The starting design is a nanobody that sits across a loop and neighboring helices of its target, the co-chaperone protein HscB homolog.

Target sequence: MQNYFELFSLTPNFNVDLTLLESAYQQQVSKFHPDKFATHSDQEKSLALQNTSLINTAYDTLKSALLRATYLLELEGVNAFDEKDTQMDMEFLLAQIELREALESIESHQDELALDEFIDQVTGKIKLNIEHITQAFNANNQTQTIKNLVRELKFYEQLNLQAKQLMDEWI

Starting nanobody: QLQLVESGGGLVQAGGSLRLSCTASGSTHDMGWFRQGPGKEREFVAYINYNGDETYYADSVKGRFTISRDNAKNTLYLQMNSLKSEDTAVYYCAALKSLKDPEIVWGKGTRVTVSS

Computed backbone of the complex, before any changes:
């Protein structure tokens, strides 16, 4: 199977020009637009839909730092979320617990100012984490570091999504 | 939904021992014990990684408490020796659900009272 980067004429790399990626995505999607298949067979229409689904999945994967890093590890045969992996950072686990409890306290007190500050804090952690992933992909022999950073990024993104959903419910 | 149930709490004299258990309704990743004393915030007690080969303890319990787990039984343990009145608390089990779904799940707690 052709990898997702090849669908967009890109070389596998964590550093992706998102403007170039989006332009390549639009070109691929336009090839399979329903108007171009209006007079084609049902089989040709079905293949166009399958290609559109693949293109969308590839684009969603490559535009997300988390999914892109996870995918690049997968291309190297590495599962970032192997549940039998025993190497965890205990200090990060405790930080996860503290952040979860902070959000629960903010929720129970309906403290909108604290929630806004919490979202800003976690957004900052996401940005710093992505910078560290970038540095690790640019260095040699960093697979375990990248695995840890990807796991942290997944936690931060889930936590930030939860916090933003809570803010939306309050307004 | 993953559930954690603690047991083994009770009343014990200072210097005595208790063993706490926490049974999970399914598999978990890293686990830990926390406690909340009267009028205090919940505090870290002990941590154990997925396969049990890394453990960490709060300074206040080092040398007296031992965390262990049996993944075949989905059960976490805390052996508490040389108990002090300061160890009086509700003890909570916590688990990371999985690496792919990094939710922290808590038990309801089990009360430990250390009498002098």
């Amino acid at each position: 199977m052709q990898n997702y980067f090849e669908l967009f004429s890109l070389t596998p790399n964590f550093n992706v020009d998102l403007t170039l990626l989006e332009s390549a995505y639009q070109q691929q999607v336009s090839k399979f637009h329903p108007d171009k298949f209006a007079t084609h067979s049902d089989q040709e229409k079905s293949l166009a839909l399958q290609n559109t689904s693949l293109i969308n999945t590839a684009y969603d994967t490559l535009k997300s730092a988390l999914l892109r890093a996870t995918y690049l590890l997968e291309l190297e045969g590495v599962n970032a979320f192997d549940e039998k992996d025993t190497q965890m950072d205990m200090e990060f686990l405790l930080a996860q617990i503290e952040l979860r409890e902070a959000l629960e306290s903010i929720e129970s007190h309906q403290d909108e100012l604290a929630l806004d500050e919490f979202i800003d804090q976690v957004t900052g952690k996401i940005k710093l984490n992505i910078e560290h992933i970038t540095q690790a992909f640019n260095a040699n022999n960093q697979t375990q570091t990248i695995k840890n950073l990807v796991r942290e990024l997944k936690f931060y993104e889930q936590l930030n999504l939860q916090a933003k959903q809570l803010m939306d419910e309050w307004i | 939904q993953l559930q954690l149930v603690e047991s083994g709490g009770g009343l014990v004299q200072a210097g005595g021992s208790l063993r706490l258990s926490c049974t999970a309704s399914g598999s978990t990743h890293d686990m830990g014990w926390f406690r909340q004393g009267p009028g205090k915030e919940r505090e870290f007690v002990a941590y154990i990684n997925y396969n049990g080969d890394e453990t960490y303890y709060a300074d206040s319990v080092k040398g007296r408490f031992t965390i262990s787990r049996d993944n075949a039984k989905n059960t976490l343990y805390l052996q508490m020796n040389s108990l002090k009145s300061e160890d009086t608390a509700v003890y909570y089990c916590a688990a990371l659900k999985s690496l792919k779904d990094p939710e922290i799940v808590w038990g309801k707690g089990t009360r430990v009272t250390v009498s002098s």

Residues are numbered sequentially along each chain, not by an antibody scheme. Binder H29, Y50, N51, L99 and K100 meet the target loop from F81 to M88. Binder F34, F44, Y47, Y56, L96, I104 and W106 cover a hydrophobic helical stripe of target M90, L93, L94 and I97. Binder R42 forms a salt bridge with target E101, and binder P102 rests against target F155 and Q158.

All structures and binding changes here are computed predictions, unconfirmed by measurement. Each candidate adds binder mutations to the parent sequence, the best design so far.

What does H29N do beside the target loop?

Result: It is predicted to stabilize the complex and is kept. Histidine hydrogen-bonds to the backbone of target E83 and D85 and touches M88. The smaller asparagine bonds to both the backbone and side chain of E83, suggesting that a compact amide suits this acidic loop.

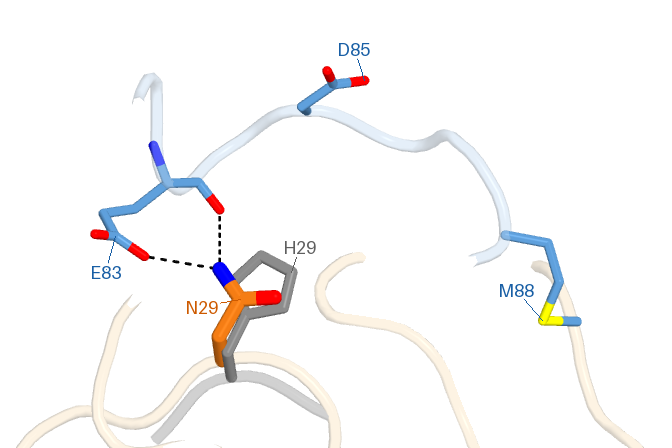
H29N near target E83, D85 and M88, with the old side chain gray, the new one orange and target residues blue. Dashes in these pictures mark polar contacts in a single prediction; the discussion ignores those that don't recur across predictions.

How does P102D fare against the target's helices?

Result: It is predicted to diminish binding sharply, so proline stays. Proline lies against target K154, F155 and Q158, while aspartate cannot be placed reliably. A charge may be a poor substitute for a rigid, nonpolar ring beside F155.

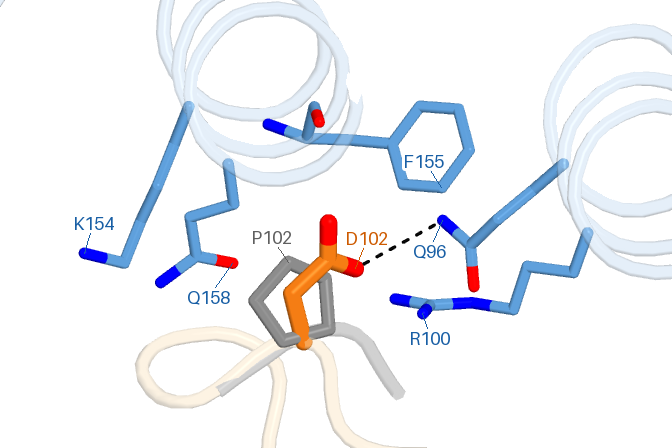
P102D with target R100, K154, F155 and Q158.

What happens when D30S/K100E removes one charge and reverses another?

Result: The pair is predicted to boost binding and enters the parent sequence. Serine grazes target M88 and L93, where aspartate had no lasting contact, and glutamate leans on target F81 as lysine did. Binder L96 gains target F155, though binder P102 loses its backbone bond to target R100. Removing a charge near hydrophobic residues may help, but neither mutation is tested alone.

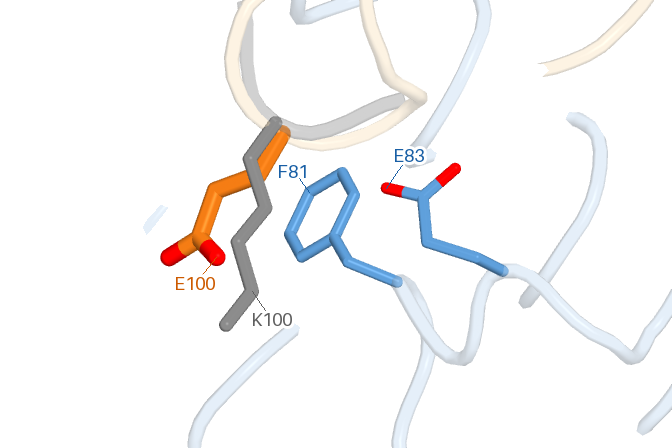
K100E beside target F81 and E83.

How does the loop receive the more polar Y50N/L99H?

Result: This candidate is predicted to destabilize the complex greatly and is dropped. Asparagine trades tyrosine's packing for a hydrogen bond to the target E83 backbone, and histidine adds bonds to the backbone of target D82 and D85. However, binder N51 loses target K84 and T86, and binder L96 loses target F155. The new bonds may not repay the lost contacts and the cost of shedding water.

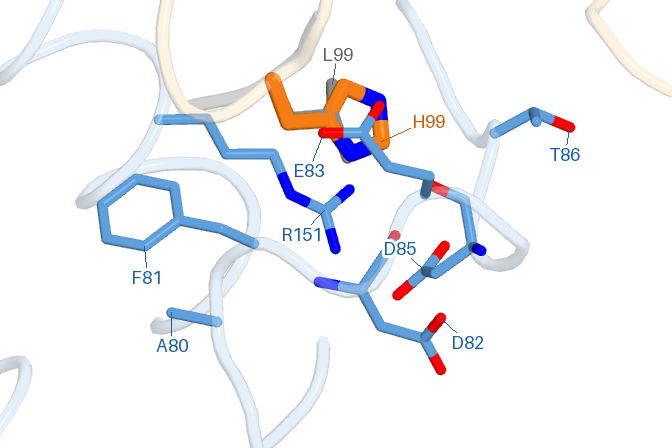
L99H among target F81, D82, E83, D85 and R151.

What does P102D do in the current parent sequence?

Result: Predicted binding again falls steeply, and proline remains. Aspartate finds no dependable position to replace proline's contacts with target K154, F155 and Q158.

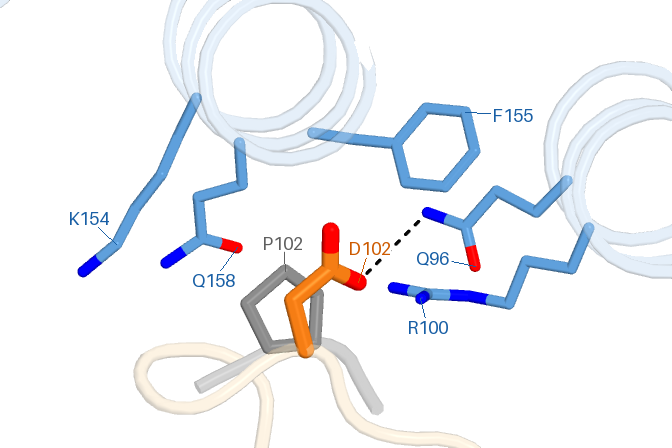
P102D near target Q96, K154, F155 and Q158.

What follows from Y47M, over the hydrophobic stripe?

Result: It is predicted to stabilize the complex and is carried forward. Tyrosine contacts target M90 and L93; methionine keeps both and reaches L94, although binder F44 loses target M90. A flexible, nonpolar chain probably follows this helical surface better than a flat ring.

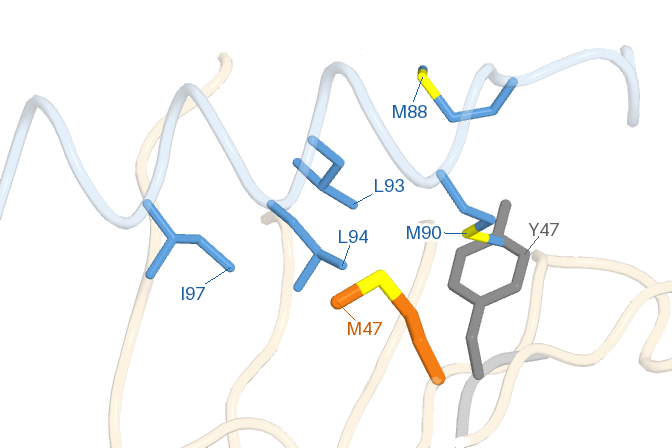
Y47M against target M90, L93 and L94.

How does the conservative pair I48M/I104L fare?

Result: It is predicted to diminish binding greatly and is discarded. Binder position 48 loses a faint contact with target M90. At 104, isoleucine spans target I97 and R100, but leucine reaches only I97. Side-chain shape may matter there, or methionine may disturb the nanobody's own packing.

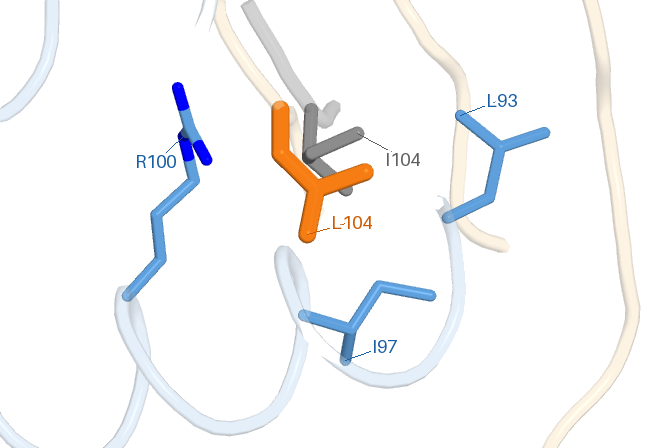
I104L with target L93, I97 and R100.

What if L96I moves a single methyl branch?

Result: The mutation is predicted to destabilize the complex, so leucine stays. Isoleucine keeps the contact with target F155 and adds L93, so the contacts do not explain the decline.

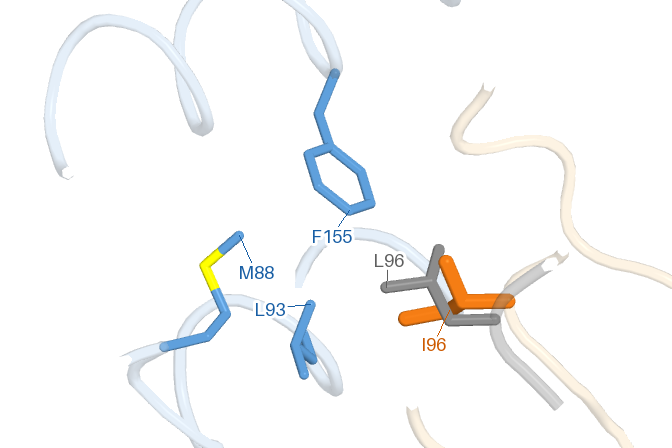
L96I near target M88, L93 and F155.

Where does M47Y/P102Q lead?

Result: It is predicted to diminish binding sharply and is set aside. Tyrosine gives up target L94. Glutamine hydrogen-bonds with target Q96, R100 and R151 but abandons proline's seat on K154, F155 and Q158. Even with a new salt bridge from binder E100 to target K154, polar gains seem unable to replace that fit.

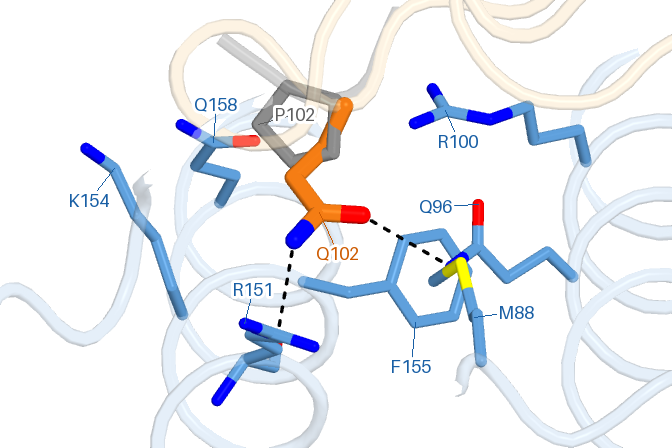
P102Q among target Q96, R100, R151 and F155.

And M47Y/P102F, with an aromatic ring at each position?

Result: Strong destabilization is predicted, and the parent sequence stands. Tyrosine again misses target L94. Phenylalanine contacts target Q96, R151, K154 and F155, but binder L96 loses target F155 and binder D101 loses its bond to target Q158. The larger ring may displace its neighbors, though its effect cannot be separated from tyrosine's.

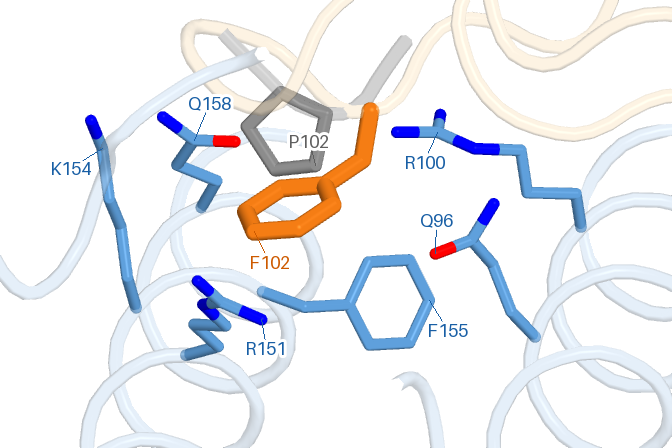
P102F among target Q96, R151, K154 and F155.

What does S98K/L99F do along the loop?

Result: This candidate is predicted to diminish binding greatly and is not kept. Lysine meets target E83 more fully than serine, while phenylalanine shifts packing from target F81 and E83 to M88 and R151. Binder N29 loses its bond to the target E83 backbone, and binder D101 its bond to target Q158. The added bulk may reseat the binder unfavorably.

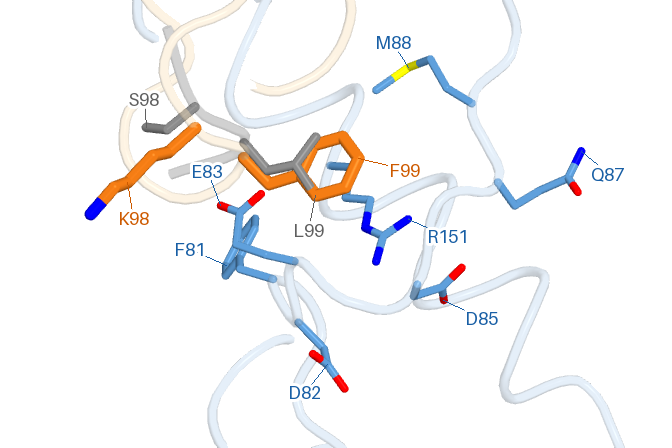
S98K/L99F beside target F81, E83, M88 and R151.

What about Y50S/D53Q, near the same loop?

Result: The pair is predicted to boost binding and joins the parent sequence. Tyrosine lay against target E83 and K84, whereas serine only brushes E83 and T86. Glutamine loses aspartate's faint contact with target T86, and binder N51 gains a hydrogen bond to that threonine. Extra room for N51 or less negative charge near an acidic loop could account for the gain.

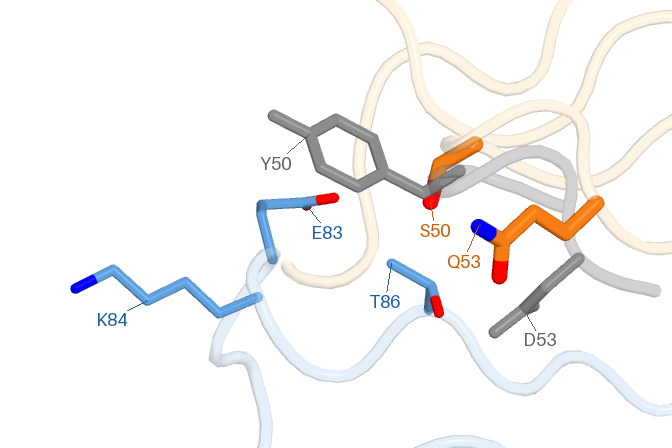
Y50S/D53Q with target E83, K84 and T86.

How does N51Y/P102N compare?

Result: It is predicted to destabilize the complex severely and is dropped. Tyrosine touches target K84 and T86 but lacks the hydrogen bond to T86. Asparagine at 102 keeps target F155 and bonds to Q158, yet loses proline's packing against K154 and Q158. Either change could be responsible.

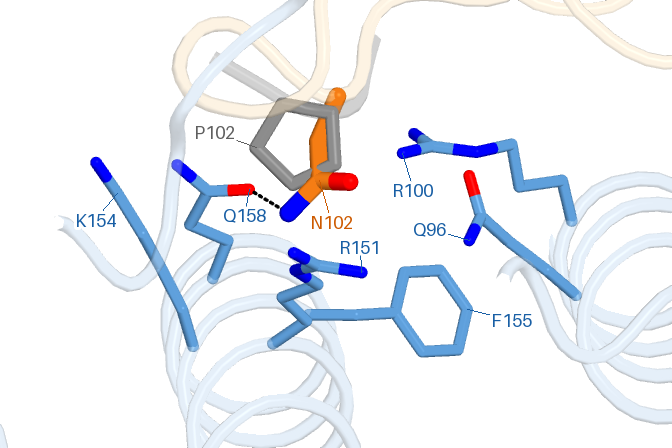
P102N near target R100, K154, F155 and Q158.

What comes of N29H/P102N?

Result: Predicted binding is greatly diminished, leaving the parent sequence unchanged. Histidine bonds to the target D85 backbone instead of E83, and asparagine exchanges proline's packing for bonds to target Q96 and R100. Binder M47 also moves from target M90 and L94 to M88, which suggests a wider shift of the interface.

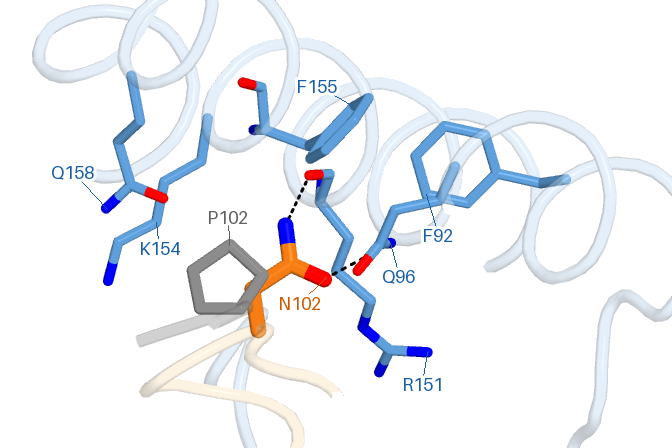
P102N with target F92, Q96, K154 and F155.

What is the effect of S50Y/E100R?

Result: It is predicted to diminish binding and is not adopted. Tyrosine regains target K84, while the bond from binder N51 to target T86 disappears. Arginine contacts target F81 as glutamate did, and its backbone bonds to target E83. This fits a preference for a small residue at binder position 50 or an acid at 100, without isolating either.

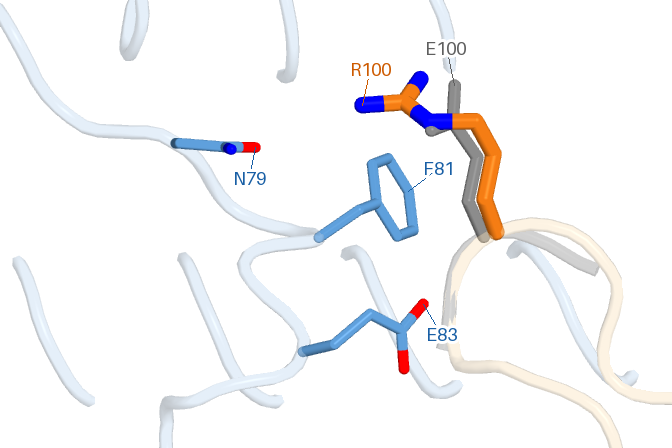
E100R beside target N79, F81 and E83.

How does the interface respond to L96Y?

Result: The mutation is predicted to destabilize the complex strongly, so leucine is retained. Tyrosine leaves target F155 for L93, Q96 and I97, bonding to the L93 backbone. Binder M47 loses target L94, and binder N51 and D101 lose their bonds to target T86 and Q158. The ring may be too bulky for this site.

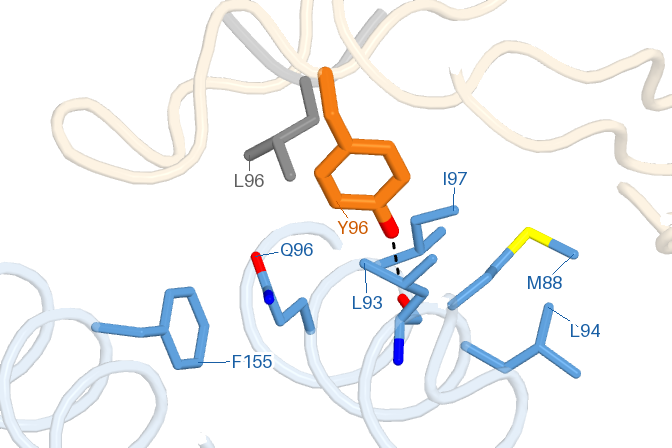
L96Y among target L93, Q96, I97 and F155.

The best design carries H29N/D30S/Y47M/Y50S/D53Q/K100E. It is predicted to bind far better than the start, with a confidently modelled interface.

Final nanobody: QLQLVESGGGLVQAGGSLRLSCTASGSTNSMGWFRQGPGKEREFVAMINSNGQETYYADSVKGRFTISRDNAKNTLYLQMNSLKSEDTAVYYCAALKSLEDPEIVWGKGTRVTVSS

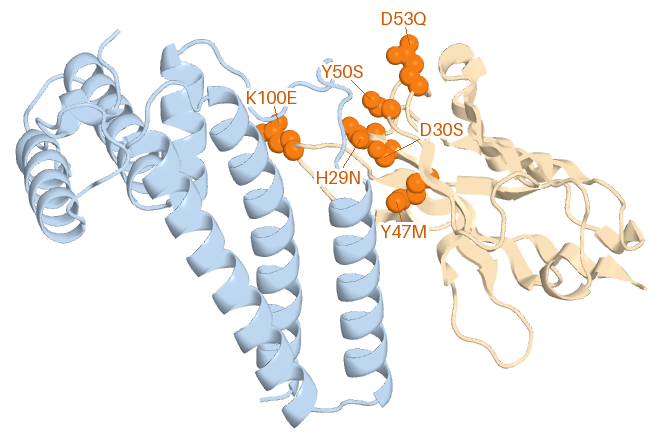
The final complex, with the target pale blue, the binder pale orange and side chains that differ from the start as orange spheres.

Against this target, the predictions favor close nonpolar packing on the helices. Flexible binder M47, with F34, F44, Y56, I104 and W106, covers the target stripe from M90 to I97. Target F155 is best met by binder leucine at 96 and proline at 102, and every candidate replacing that proline is predicted to bind far worse. Binder R42 and D101 add polar links to target E101 and Q158, though neither is varied.

Along the target loop, the predictions favor compact polar residues, with binder N29 and N51 bonding to target E83 and T86, while binder L99 covers target F81. Binder S30, S50, Q53 and E100 are supported only as parts of pairs. The predictions discourage extra bulk at binder position 96, and possibly at 51, 98 and 99, as well as trading a snug fit for additional hydrogen bonds.